The target was the Stress responsive A/B Barrel Domain protein.

Target sequence: MTEQTRRSFLGRLAKGAALGGLLLLPGQPASAGSAKKGFIHQVYFWLRKPENEQDKARLLEGLRMLSKVKTIREYHIGVPAGATRDVVDASYAISWMLVFKDKAAQDAYQVDPIHLKFVEEYSALWSKVVVYDSIAVE

Starting minibinder sequence: MTEQELRERLAEIVEDMIDEIEYAQELVSAAYVLEMAAIAKKYPEPSPDGEDERRKQAAFDRYVERQQPLRSPKEALEALLALLQ

Predicted starting complex, target first:
């Protein structure tokens, strides 16, 4: 296999895999116009260099790009709010909250080409990530 | 060989090295996508014991771990290529 053919094949595979991820989107009919609270994906980032404002700004830039993934219903990009009560963990640098219709929509987000690009370009900025995934009980 | 001819030959070598890293990155991404598709197929609903979430986390961790060593060499080679042009 020539180098050109190898690059072309794998490029198509990656694009096909991304389209395959889109095929994993929920097929649930839109007829359920209810306000289902779905699936919440809550992420907290700790920076490798916590005092580096340029790295923080870069991560925010990446999250703004990531917010364009079409399966996202709602998002919030945040920083610690300044509360000092003992039960408040304010040790993270940036919070990233997503609401999806369901688990299938979150799974599709995980493999979306935009998400893959985000991880490739920005993951060197953080030292720790904590994720809380939840589904609605009400 | 002129300085310009040397720069062109070196640039070709650096471009080839970047292409090899990009090929490795494509393989890493493809593996992650296939692993996630398999997990989604096996667990179409959230599992009560969290096994689906543990498998998704493991797949993502492998993806990040495999991407990490490729990023710095690629950035260095891209910087070198810019100097040769």
């Amino acid at each position: 296999m020539t180098e050109q053919t190898r690059r072309s094949f794998l490029g198509r595979l990656a694009k096909g895999a991304a389209l395959g991820g889109l095929l994993l989107l929920p097929g649930q009919p839109a007829s359920a116009g209810s306000a289902k609270k779905g699936f919440i994906h809550q992420v907290y980032f700790w920076l490798r260099k916590p005092e580096n404002e340029q790295d923080k700004a870069r991560l925010l830039e990446g999250l703004r790009m990531l917010s364009k993934v079409k399966t996202i219903r709602e998002y919030h990009i945040g920083v610690p709010a300044g509360a000092t009560r003992d039960v408040v963990d304010a040790s993270y640098a940036i919070s990233w909250m997503l609401v999806f219709k369901d688990k299938a929509a979150q799974d599709a987000y995980q493999v979306d080409p935009i998400h893959l690009k985000f991880v490739e370009e920005y993951s060197a900025l953080w030292s720790k990530v904590v994720v809380y995934d939840s589904i609605a009980v009400e | 060989m002129t300085e310009q001819e040397l720069r062109e030959r070196l640039a070709e070598i650096v471009e080839d090295m970047i292409d090899e890293i990009e090929y490795a990155q494509e393989l890493v991404s493809a593996a992650y996508v296939l692993e996630m598709a398999a997990i989604a197929k096996k667990y179409p609903e959230p599992s009560p014991d969290g096994e689906d979430e543990r498998r998704k986390q493991a797949a993502f961790d492998r993806y990040v771990e495999r991407q990490q060593p490729l990023r710095s060499p690629k950035e260095a080679l891209e910087a070198l290529l810019a100097l040769l042009q």

Every structure and binding outcome described here was computed, and none was measured in an experiment.

The first round combined two swaps in the binder's second helix, Y63->F and E75->D, and computed binding went up sharply. The starting design had no reliably modelled position on the target, whereas this variant docked with F63 against the target's L116 and V119. Removing the tyrosine hydroxyl leaves a nonpolar ring, which plausibly suited those aliphatic side chains. The binder's D75 made no consistent contact, but because the swaps came together, neither could be credited alone. Both were carried forward.

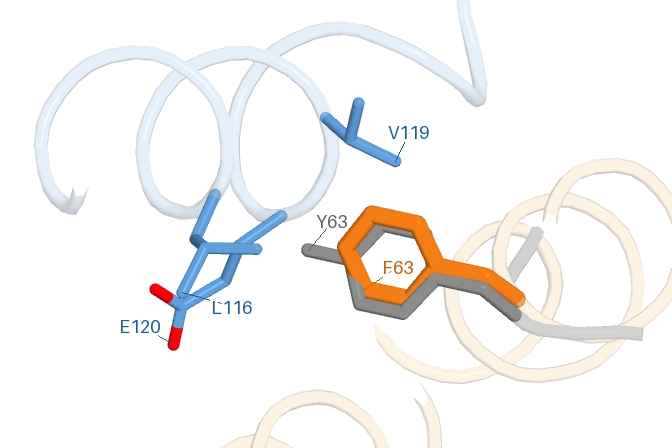
Y63->F beside the target's L116, V119 and E120, with the old side chain in gray, the new one in orange and target residues in blue. In every panel, a dashed line is a polar contact in that particular model; the text goes by what most predictions agree on, which may be fewer bonds.

In round two, F60->M, also in the second helix, brought a large predicted loss against the best design so far. F60 had rested on the target's H115 and V119, while methionine reached only V119. The binder shifted, giving up contacts near the target's N-terminus and gaining a hydrogen bond from its Q25 to the target's E120. A flexible chain probably could not cover the surface that the flat ring had spanned, and F60 stayed.

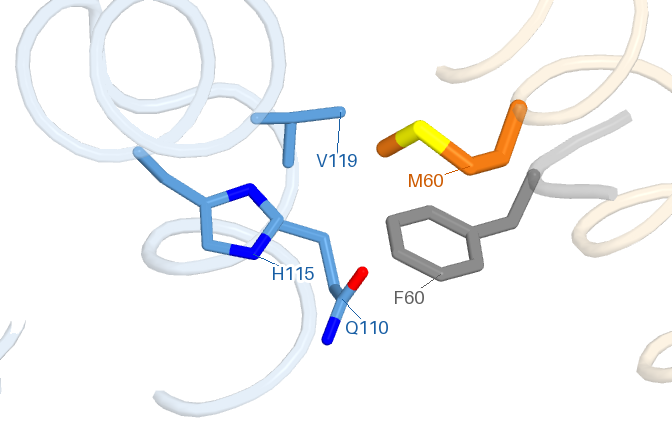
F60->M with the target's Q110, H115 and V119.

Round three made the swap Y32->S in the first helix, and the variant was predicted to bind far more weakly. Y32 had hydrogen-bonded to the target's Q110 and lain against L116; with serine, the binder could no longer be placed with confidence. Serine retains a hydroxyl, but it likely lacked the reach and nonpolar surface of the ring. The swap was dropped.

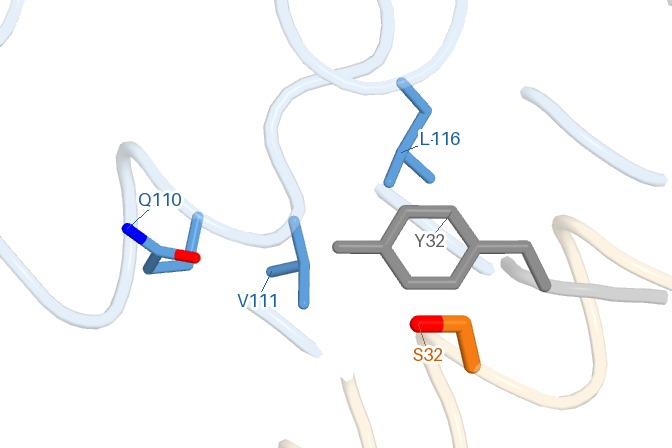
Y32->S near the target's Q110, V111 and L116.

With K56->R in the second helix, round four left computed binding essentially unchanged. Like lysine, arginine formed a salt bridge with the target's D107 while lying close to the positive K103, so either cation seemed to serve. A salt bridge between the binder's D19 and the target's R7 disappeared at no evident cost. The best design so far kept K56.

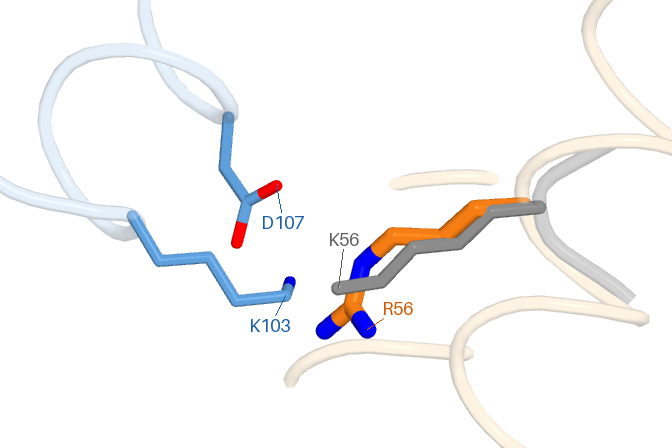
K56->R alongside the target's K103 and D107.

Round five tried Q25->D in the first helix, and computed binding fell steeply. The neutral glutamine had leaned on the target's E120, and the aspartate variant had no dependable docking arrangement. A carboxylate here would sit near another negative charge, which made repulsion a likely cause, although the shorter side chain may also have mattered. Q25 was retained.

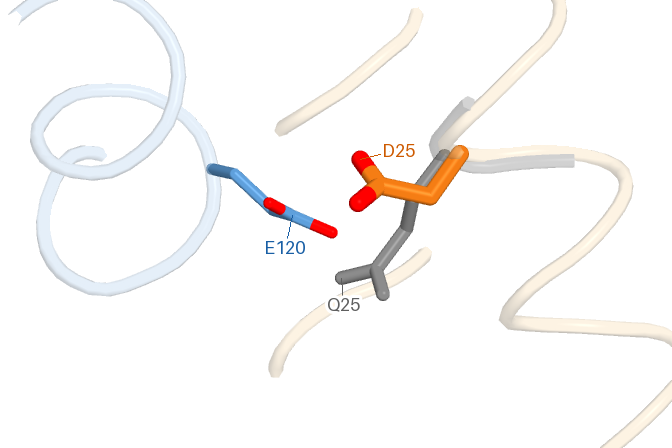
Q25->D by the target's E120, with the variant laid onto the earlier design's pose.

Y32->T, in round six, produced a large predicted loss and was set aside. The tyrosine's contacts with the target's Q110 and L116 gave way to a complex too uncertain to interpret. Threonine offers a methyl group more than serine, but this small, branched side chain was apparently no better a substitute for the ring.

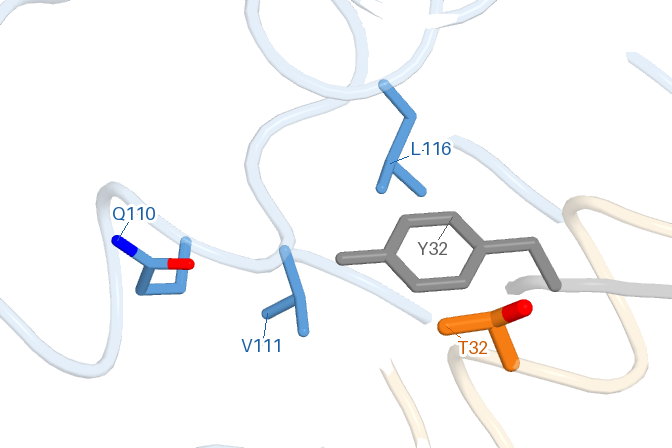
Y32->T with the target's Q110, V111 and L116.

Round seven introduced A37->K in the first helix, and predicted binding stayed about level. Alanine had only grazed the target's L24, and lysine found no lasting partner. The binder moved, bringing its E53 against the target's K103 and losing contacts with the target's E3, R6 and R7. Position 37 appeared to contribute little, and the swap was not adopted.

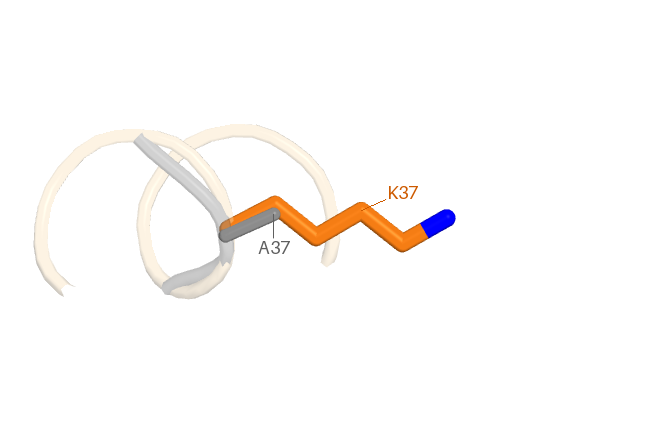
A37->K, with the old binder laid onto the new pose and no target residue near enough to be drawn.

After Y23->E in the first helix, the design of round eight was predicted to bind more tightly. Tyrosine had lain on the target's R6 and L10, whereas glutamate made no persistent contact. As the binder repositioned, its D19 and E26 parted from the target's R7 and L10, and its E20 no longer sat near the similarly charged E3 of the target. Relief of that repulsion may have helped, but the same relief had brought no gain in round seven, so the contacts did not fully explain the result. This variant became the best design so far.

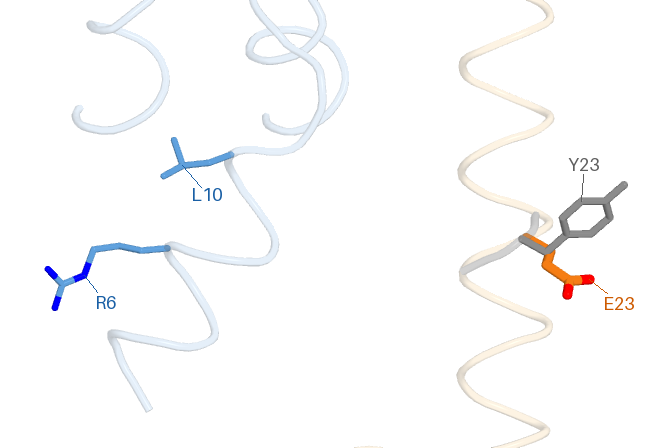
Y23->E with the target's R6 and L10.

Round nine made the first-helix swap M36->T, and computed binding went down. Threonine still touched the target's V111, as methionine had. Nearby, however, the binder's Y32 lost a hydrogen bond to the backbone of the target's Q110, and the binder's V33 came away from the target's L116. The long methionine may have seated this stretch of helix in a way that a short, beta-branched residue could not. M36 remained.

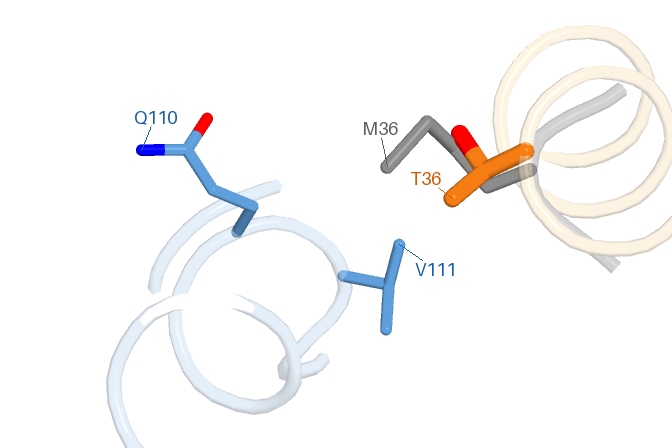
M36->T next to the target's Q110 and V111.

In round ten, Y32->L gave a design predicted to bind much more weakly. In the best design so far, Y32 hydrogen-bonded to both the backbone and the side chain of the target's Q110 and nestled against V111 and L116. With leucine, no trustworthy binding mode emerged. Hydrophobicity alone seemed insufficient without the length and flatness of the ring, and tyrosine was kept.

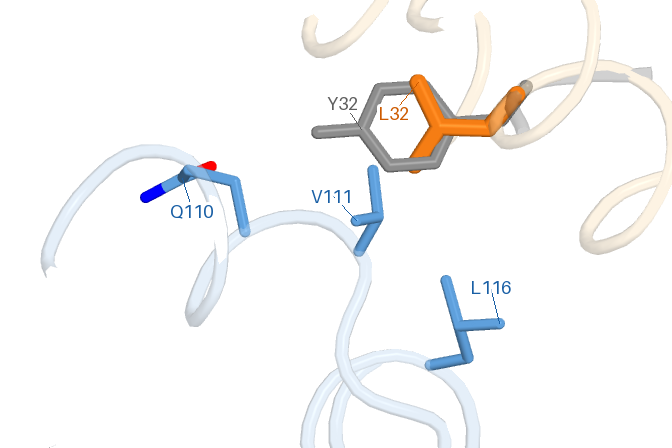
Y32->L among the target's Q110, V111 and L116, with the variant laid onto the earlier design's pose.

Round eleven paired F60->N with V64->L in the second helix, for a large predicted loss. Where F60 had covered the target's H115 and V119, asparagine merely brushed Q110. Leucine settled against the target's W126, which valine had only skimmed along with V119 and S123. The binder also shifted, and its Y32 lost the hydrogen bond to the target's Q110 backbone. Round two pointed to the missing ring as the likelier cause, but V64->L was never tested alone. Neither swap was kept.

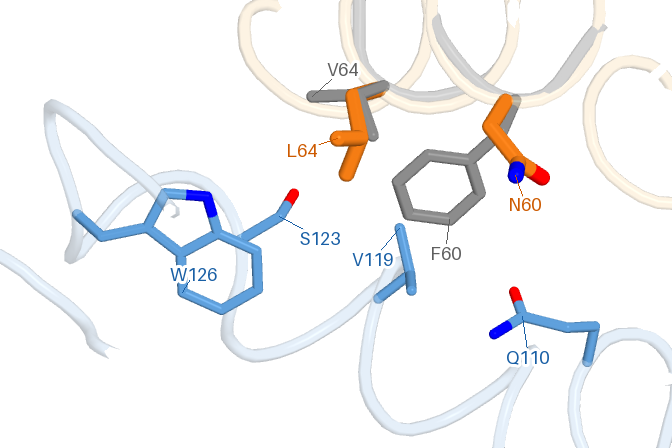
V64->L and F60->N with the target's Q110, V119, S123 and W126, the old binder laid onto the new pose.

Y32->F followed in round twelve and made no appreciable difference to computed binding. Phenylalanine gave up the hydrogen bonds to the target's Q110 and the contact with V111, yet in a shifted pose it lay against Q110 and L116. This suggested that the six-membered aromatic ring mattered more than the hydroxyl. The best design so far continued with Y32.

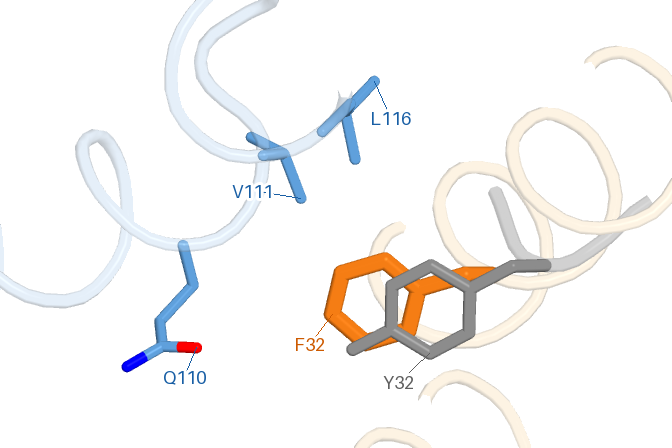
Y32->F beside the target's Q110, V111 and L116.

Round thirteen brought K74->M to the second helix, and computed binding dropped a long way. Lysine had formed a salt bridge with the target's E121, while methionine, similar in length but uncharged, held no stable contact. The pose changed, and the binder's R71 lost its own salt bridge to E121. The positive charge probably anchored this part of the helix, and K74 stayed.

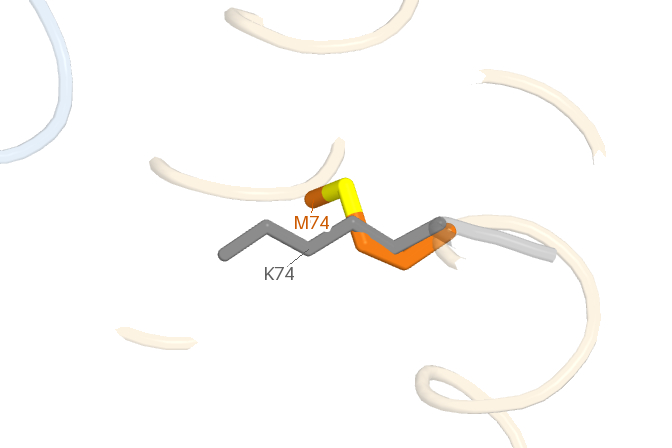
K74->M, with the old binder laid onto the new pose and no target residue close enough to appear.

The swap in round fourteen, Y32->H, led to a heavy predicted loss and was discarded. In the displaced complex, histidine made only glancing contact with the target's Q110 and L116, which tyrosine had engaged closely, and the binder's V33 also left L116. Although aromatic, the imidazole ring was perhaps too small and polar for this site.

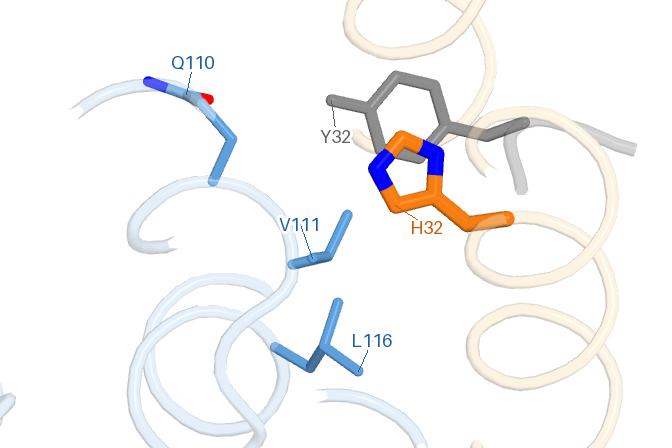
Y32->H near the target's Q110, V111 and L116.

Round fifteen tested Y32->W, and this variant was predicted to bind far more weakly. Tryptophan preserved a hydrogen bond to the backbone of the target's Q110 and pressed on Q110 and V111, but the binder moved and the ring no longer met L116. The bulkier indole may not have fitted where tyrosine and phenylalanine did, both of which had reached L116. Y32 was retained.

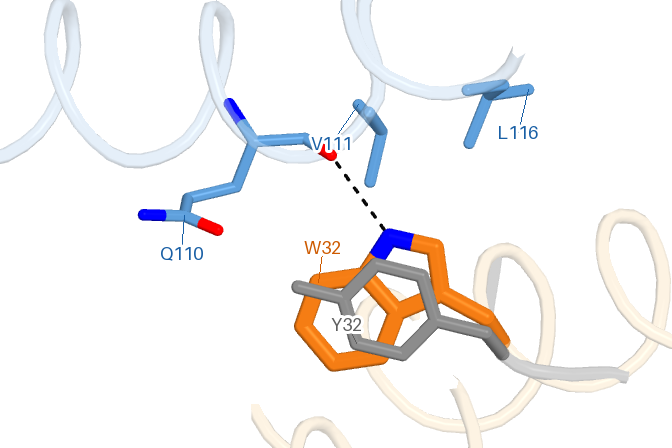
Y32->W with the target's Q110, V111 and L116.

With S72->P in the second helix, computed binding went up in round sixteen. Serine had lacked a regular partner, whereas proline sat against the target's A124, taking over that contact from the binder's R71. The binder's Q68 also gained a hydrogen bond to the backbone of the target's W126. Proline often disrupts helices, but here its rigid, nonpolar ring may have shaped the local backbone to suit the target. The swap was carried forward.

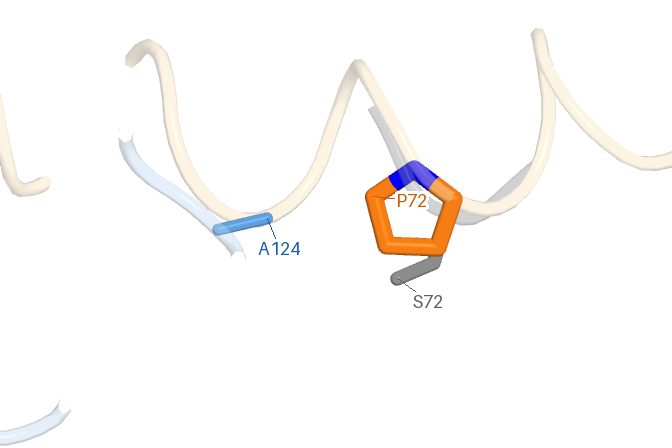
S72->P beside the target's A124.

The best design overall came from round sixteen and carried Y23->E, Y63->F, S72->P and E75->D. It was predicted to bind far more tightly than the start, with a confidently modelled interface.

Final sequence: MTEQELRERLAEIVEDMIDEIEEAQELVSAAYVLEMAAIAKKYPEPSPDGEDERRKQAAFDRFVERQQPLRPPKDALEALLALLQ

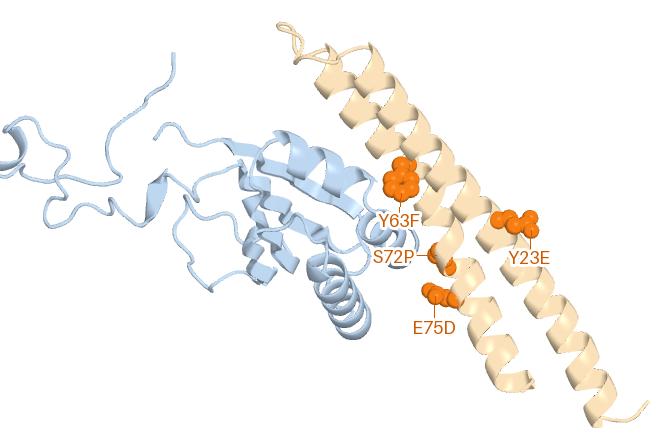
The whole final complex, with the target in pale blue, the binder in pale orange and the side chains that differ from the start as orange spheres.

Taken together, the predictions favored a binder that covered the target's helical patch of V111, H115, L116 and V119 with well-fitted nonpolar side chains. Binder position 32 called for tyrosine or phenylalanine, position 60 for phenylalanine, and position 36 for methionine over threonine. The binder's V33 and F63 completed this core, though neither was varied alone. Farther along, proline was favored at binder position 72, against the target's A124.

Around the core, the predictions favored complementary charge: lysine at binder position 74 facing the target's E121, lysine or arginine at 56 facing D107, and neutral glutamine at 25 beside E120. The final model also had salt bridges from the binder's E53, R71 and D75 to the target's K103, E121 and R58, respectively. Glutamate was preferred to tyrosine at binder position 23, and contacts with the target's N-terminal stretch appeared dispensable. The binder changes to avoid were a small, aliphatic, more polar or oversized replacement for the ring at 32, loss of the ring at 60, aspartate at 25 and removal of the positive charge at 74.